# Antibody contacts on a Mesorhizobium LuxR-type protein

An arginine stands out from a helix at the heart of this site, where three heavy-chain loops of an antibody Fv gather around it. The target is an HTH luxR-type domain-containing protein from an unclassified Mesorhizobium, and the sequence shown may be just one domain of it. All structures and effects on binding described here are computed predictions, not laboratory measurements.

Target sequence: MLFAQSTIFGANGCGAETMERPPIEEIPNLSTRERECILWTARGKSSWEMGKILNISENTVNFHMKNVMRKLGAGSRTVAAIKAVSFGILELEEVVTATELSSGDD

Starting Fv: VH: QVQLQQSGPELEKPGASVKISCKASGYNFIYASYNWVKQSHGKSLEWIGLIDAQNGDTSYNQKFRGKATLTVDKSSSTAYMDLLSLTSEDSAVYFCARSLIPSDHFRYWGSGTPVTVSS VL: DIELTQSPAIMSASPGEKVTMTCSASSSVFLIHWYQQKSGTSPKRWIYDTSNLSSGVPGRFSGSGSGNSYSLTISSVEAEDDATYYCQQTHLNIVTFGSGTKVEIK

HC and LC mark the antibody's heavy and light chains, numbered sequentially rather than by an antibody scheme. Each design is made from the best design so far and compared with it.

## The target's R35 helix and its flanks

The first design carries HC D52Q in CDR-H2, and predicted affinity is about the same. The aspartate hydrogen-bonds to target T32 and forms a salt bridge with target R35, the central arginine. Glutamine keeps a hydrogen bond to T32 and packs against it, but gives up the bridge, while HC Q54 loses its bond to the target L30 backbone. The charge pair appears dispensable when contact with T32 survives. The edit is not kept.

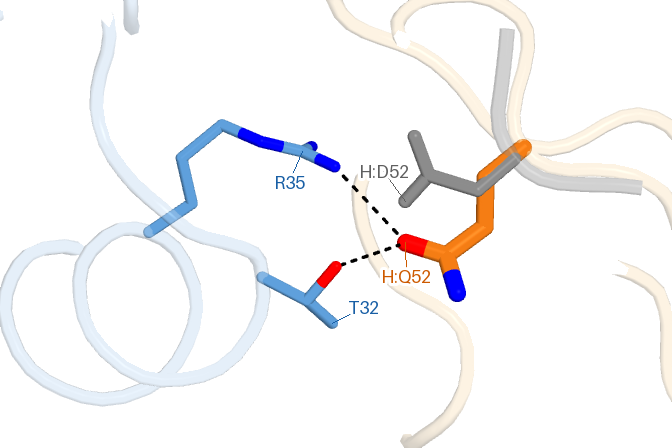
HC D52Q beside target T32 and R35, with the old side chain in gray, the new one in orange and target residues in blue. The close-ups each come from a single predicted structure, whose polar contacts are dashed; the text follows the consensus of the predictions, so the two can differ.

LC F30S, in CDR-L1, leaves predicted affinity essentially unchanged. Phenylalanine lies against target E49, K52 and I53. Serine still touches I53 and hydrogen-bonds to the K52 backbone, and elsewhere HC L100 picks up target L90. These gains may offset the missing ring. Phenylalanine stays.

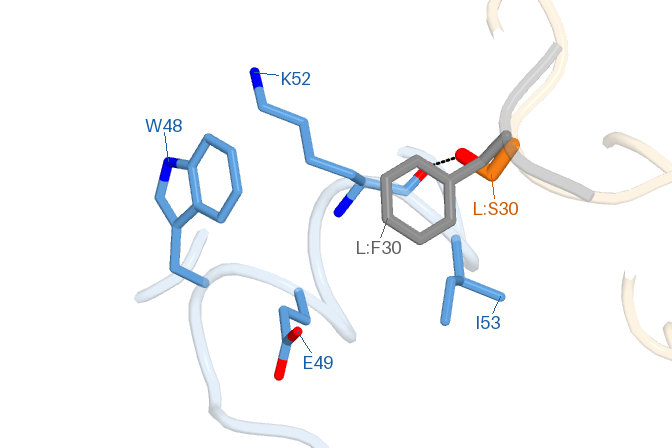
LC F30S with target W48, E49, K52 and I53.

With HC I101F in CDR-H3, predicted affinity is far lower. Isoleucine nestles among target R35, E36, L39 and W40, whereas the phenylalanine design cannot be placed on the target with confidence. There are no new contacts to read, but a rigid ring is plausibly too large for this space. The edit is dropped.

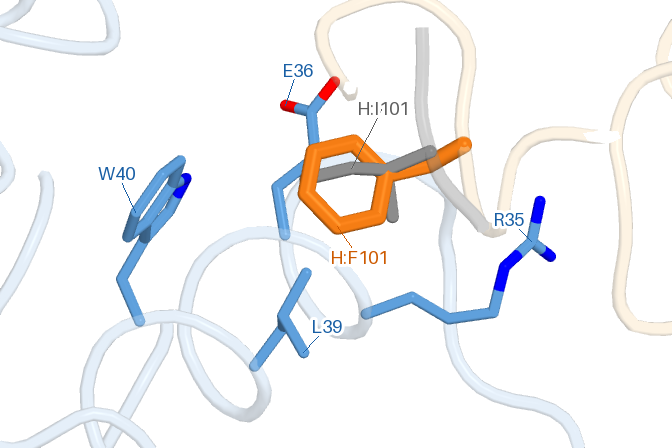
HC I101F among target R35, E36, L39 and W40.

HC Q54I makes no real difference to predicted affinity. This CDR-H2 glutamine hydrogen-bonds to target N29 and the L30 backbone. Isoleucine cannot do so and only grazes N29, L30 and R35, although HC Y31 gains a bond to the target P28 backbone. The glutamine's bonds seem replaceable, but the starting design remains the best design so far.

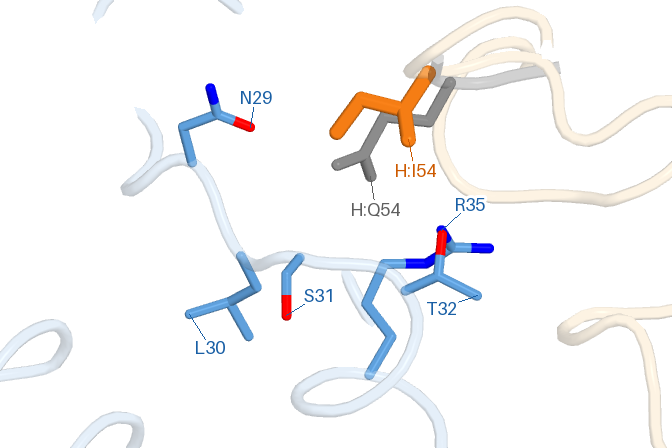
HC Q54I near target N29, L30 and R35.

## CDR-H1 and the target loop around E91

Pairing HC A32E in CDR-H1 with HC R98H at the base of CDR-H3 gives much lower predicted affinity. Beforehand, the alanine just brushes target R35 and the arginine forms a salt bridge with target E91. Afterwards, no reliable binding arrangement emerges. Adding an acid and removing a positive charge near target E91 and E94 could be unfavorable, but neither edit can be blamed individually. Both are discarded.

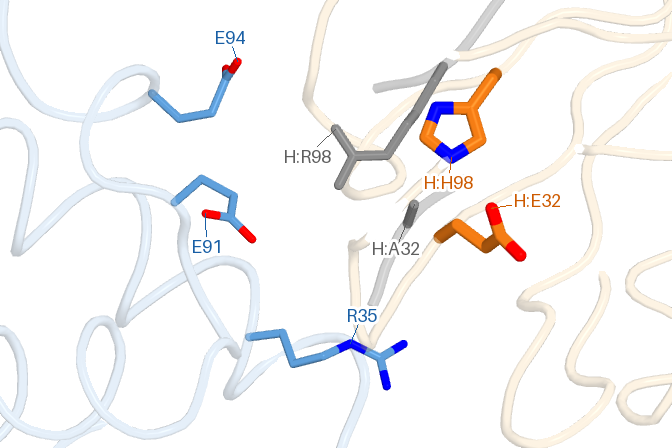
HC A32E and HC R98H with target R35, E91 and E94.

For HC A32W alone, predicted affinity holds level. Tryptophan reaches target E91 and E94, well beyond alanine's light touch on R35, and its neighbors rearrange. HC R98 and HC R107 gain salt bridges to target E93, and HC L100 meets target L90. In exchange, HC R107 loses its bridge to E94 and HC N55 its bond to T32. There is apparently room for bulk here, with no net benefit, so alanine stays.

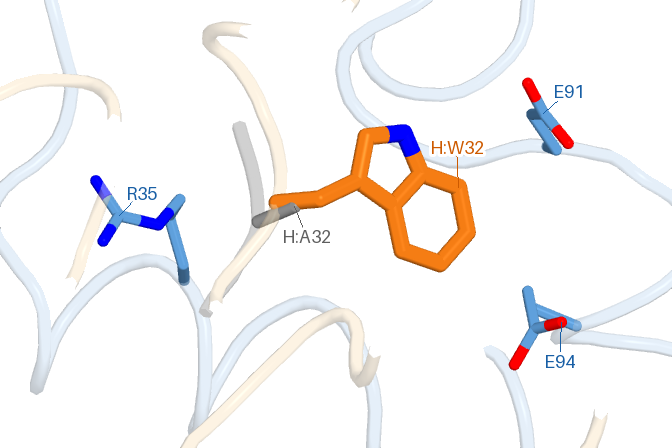
HC A32W with target R35, E91 and E94.

Predicted affinity is also about the same with HC N28K. The asparagine only skims target G88, and lysine finds no lasting partner. This part of CDR-H1 probably lies too far out for the added positive charge to help. The edit is not retained.

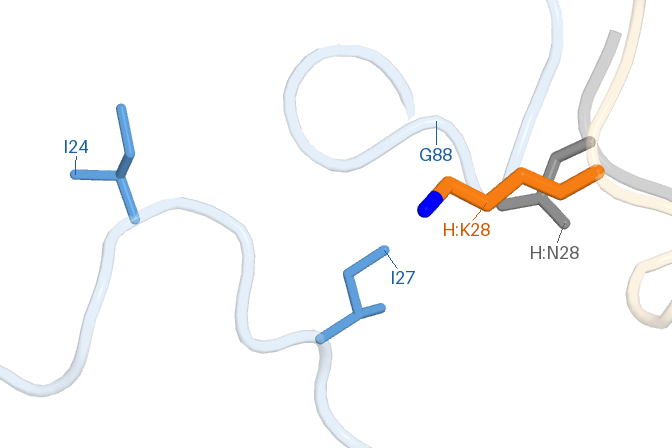
HC N28K near target I24, I27 and G88.

## CDR-H3 and the surrounding loops

HC F106L, in CDR-H3, yields higher predicted affinity. Neither phenylalanine nor leucine holds a steady contact with the target, so the contacts do not explain the gain. A smaller hydrophobic side chain might let the loop settle differently. This becomes the best design so far, and later designs carry HC L106.

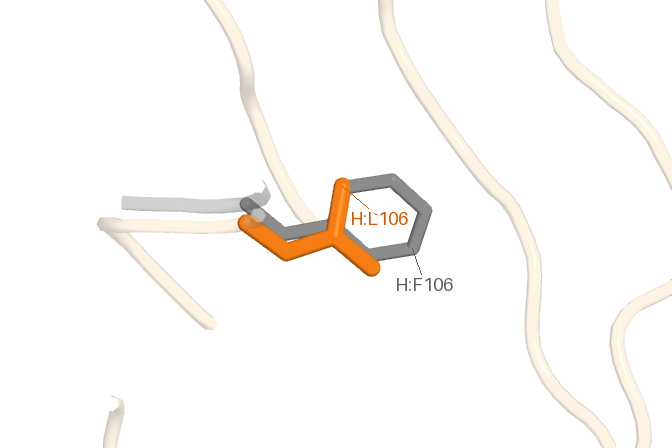
HC F106L, with no target residue close enough to be drawn.

Predicted affinity is lower when HC D52S and HC N55G are combined in CDR-H2. Both original residues hydrogen-bond to target T32, and the aspartate also pairs with target R35. Serine barely reaches T32, and glycine makes no steady contact. HC Q54 loses its bond to the target L30 backbone, while HC Y31 gains packing and a backbone hydrogen bond with R35. Since HC D52Q tolerates losing the salt bridge and the L30 bond, letting go of T32 at both positions is a likelier cause, though glycine may also loosen the loop. Neither edit is kept.

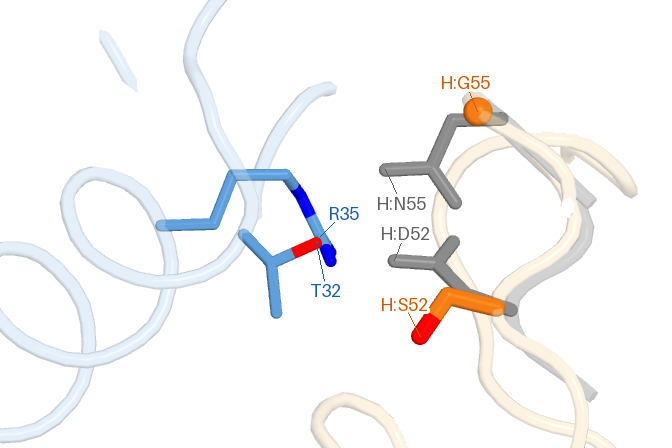
HC D52S and HC N55G beside target T32 and R35.

The next design joins HC L100R in CDR-H3 to LC N93P in CDR-L3, and predicted affinity is far lower. Leucine packs against target L39 and E94, with its backbone hydrogen-bonded to target R35. Arginine keeps the packing but not the bond, and proline loses the asparagine's faint contact with target E36. The salt bridge from HC R98 to target E91 and the contact from LC L92 to target N55 also disappear, although HC S103 gains a backbone bond to E36. A charge beside hydrophobic L39 could be costly, as could a proline reshaping CDR-L3. The two cannot be separated, and both are dropped.

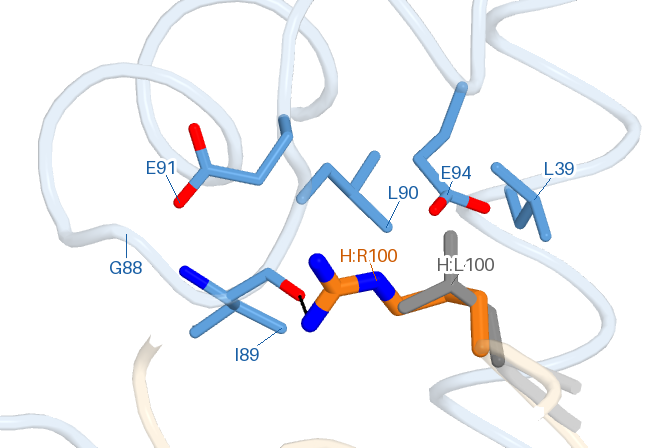
HC L100R with target L39, L90, E91 and E94.

LC S55R, in CDR-L2, has no appreciable effect on predicted affinity. Serine grazes target A98, and the longer arginine adds only glancing contact with target L101 and S102. It forms no salt bridge with this end of the target, which may be why the extra reach earns nothing. Serine stays.

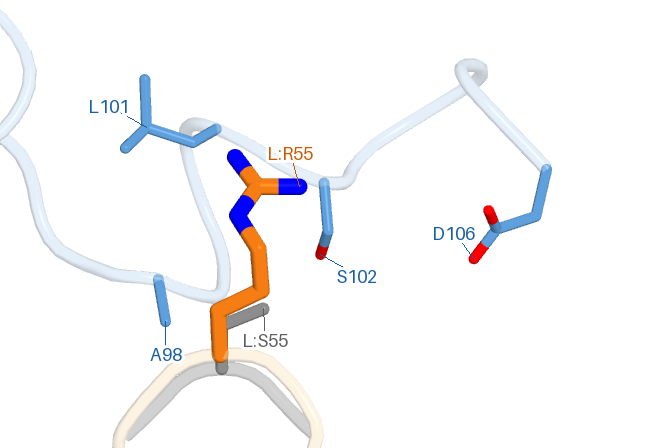
LC S55R near target A98, L101, S102 and D106.

With HC N28E and LC F30R together, predicted affinity is much lower. In the best design so far, the asparagine lightly touches target G88 and E91, and the phenylalanine rests on target W48, E49, K52 and I53. The edited Fv has no dependable placement. Each position has tolerated another substitution, so these particular charges may be at fault: glutamate near E91, arginine near K52, or both. The pair is discarded.

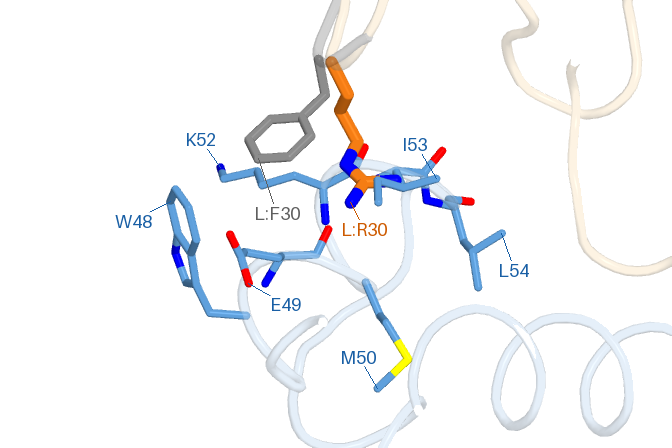
LC F30R laid onto the earlier design's pose, with target W48, E49, K52 and I53.

## Around target E36 and W40

LC T90V gives higher predicted affinity. This CDR-L3 position has no steady target contact before or after the edit, which replaces a hydroxyl with a methyl group and preserves the branched shape. At the interface, HC S103 gains a backbone hydrogen bond to target E36. Better packing within the Fv may help position CDR-H3, though the bond alone is no guarantee, as it also appears with HC L100R and LC N93P. LC V90 joins the best design so far.

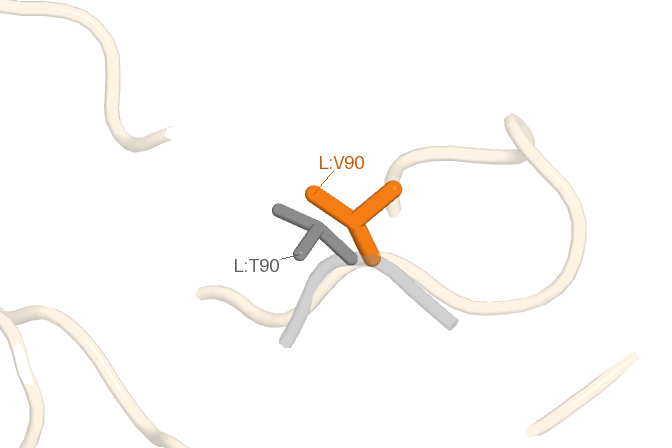
LC T90V, with no target residue near enough to be drawn.

For HC S103D in CDR-H3, predicted affinity is far lower. Serine hydrogen-bonds to target E36 through both backbone and side chain, and also to target W40. With aspartate, the complex cannot be modelled confidently. The likely reason is that a hydroxyl able to donate a hydrogen bond becomes a negative charge facing another negative charge, E36. Serine is retained.

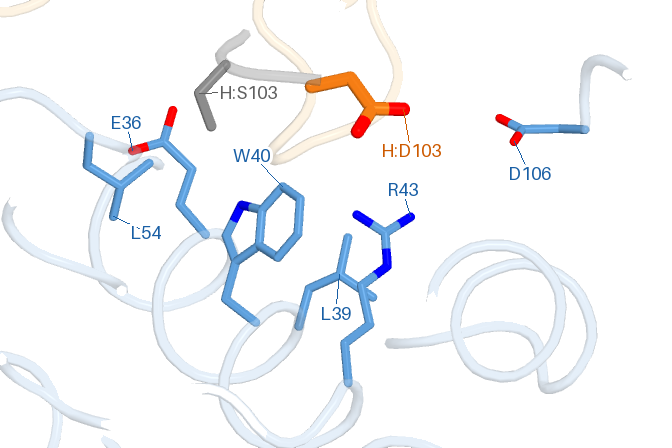
HC S103D with target E36, L39, W40 and R43.

Combining HC N55D in CDR-H2 with HC I101V in CDR-H3 makes predicted affinity higher. Aspartate preserves the hydrogen bond to target T32. Valine still packs against target R35, E36 and L39 but no longer reaches W40. HC Y31 also loses target I27, and HC Q54 its bond to target N29, so added contacts do not explain the result. Valine may fit a tight space more easily, consistent with HC I101F, or the acid may suit the neighborhood of R35. Neither edit is tested alone, and both pass into the best design so far.

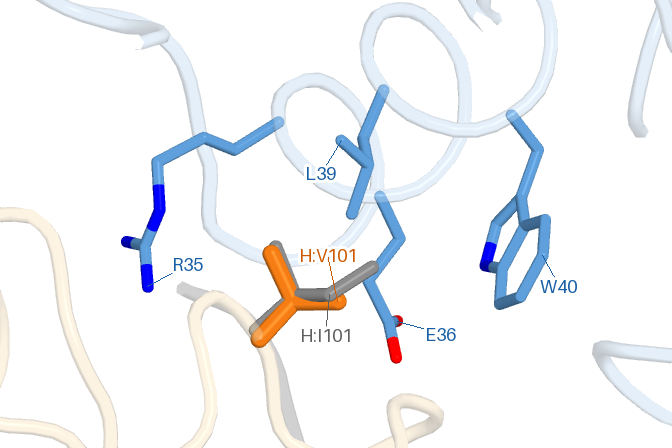
HC I101V among target R35, E36, L39 and W40.

## The aromatic contacts on either side

HC Y31N in CDR-H1 with HC Q54L in CDR-H2 results in lower predicted affinity. Tyrosine lies against target R35, G88 and I89, which the shorter asparagine hardly reaches. Leucine keeps the glutamine's packing on R35 but loses its hydrogen bonds to R35 and the target L30 backbone. The neutral result for HC Q54I points toward the lost ring as the cause, although that involves a different side chain in an earlier design. Neither edit is carried forward.

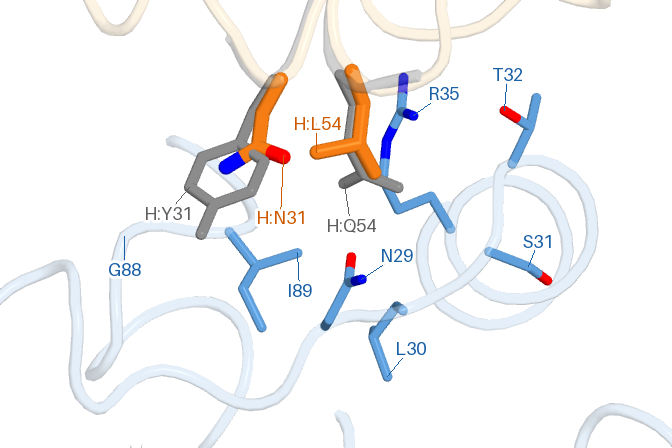
HC Y31N and HC Q54L with target L30, R35, G88 and I89.

With LC F30Y, predicted affinity is about the same. Tyrosine keeps the ring's contacts with target W48, E49, K52 and I53 and adds a hydrogen bond to E49. Elsewhere, HC I30 packs against target I24, and LC Y48 bonds to the target A98 backbone. Exposed hydrogen bonds compete with water, which may explain the lack of a gain. Phenylalanine stays.

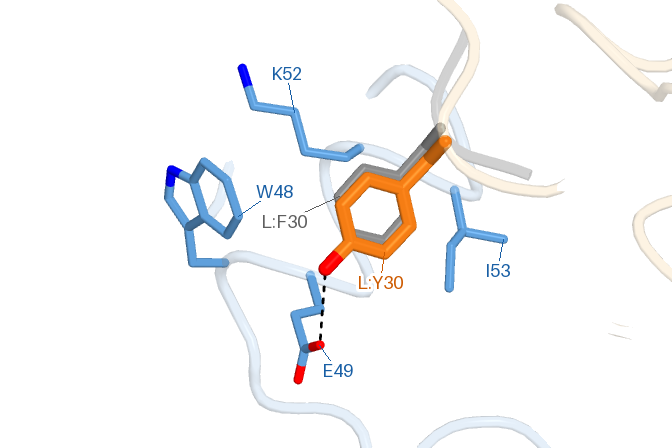
LC F30Y with target W48, E49, K52 and I53.

## The whole interface

The best design overall carries HC N55D, HC I101V, HC F106L and LC T90V. Its predicted affinity is far higher than that of the starting design, and its interface is modelled with confidence.

Final Fv: VH: QVQLQQSGPELEKPGASVKISCKASGYNFIYASYNWVKQSHGKSLEWIGLIDAQDGDTSYNQKFRGKATLTVDKSSSTAYMDLLSLTSEDSAVYFCARSLVPSDHLRYWGSGTPVTVSS VL: DIELTQSPAIMSASPGEKVTMTCSASSSVFLIHWYQQKSGTSPKRWIYDTSNLSSGVPGRFSGSGSGNSYSLTISSVEAEDDATYYCQQVHLNIVTFGSGTKVEIK

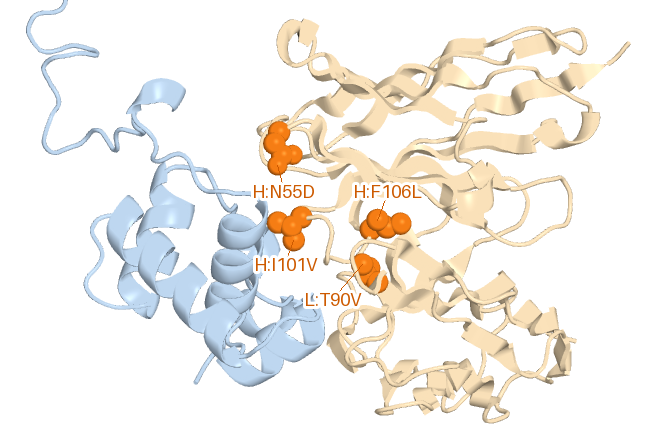
The final complex, with the target in pale blue, the Fv in pale orange and side chains that differ from the start as orange spheres.

## What this target wants

The predictions favor a compact CDR-H3 against the target helix running from T32 to R43. HC 101 suits a modest branched side chain, valine or isoleucine, and HC 103 a small neutral hydroxyl for target E36 and W40. Leucine at HC 100 covers target L39 while its backbone holds R35. Salt bridges from HC D104 to target R43 and HC R107 to target E94 complete the modelled loop, though neither position is edited.

Around this core, the predictions favor polar side chains at HC 52 and HC 55 that can reach target T32, and probably a ring at HC 31 against target R35, G88 and I89. LC L31 and LC D49 rest on target W40, and LC H91 and LC L92 meet target N55, all untested by edits. LC 30 accepts phenylalanine, tyrosine or serine. Behind the interface, leucine at HC 106 and valine at LC 90 each raise predicted affinity without steadily touching the target.

The clearest things to avoid are phenylalanine at HC 101 and aspartate at HC 103. Paired edits suggest further caution about stripping the CDR-H2 bonds to target T32, adding acids or removing HC R98 near target E91, placing arginine at HC 100 or LC 30, and putting proline at LC 93.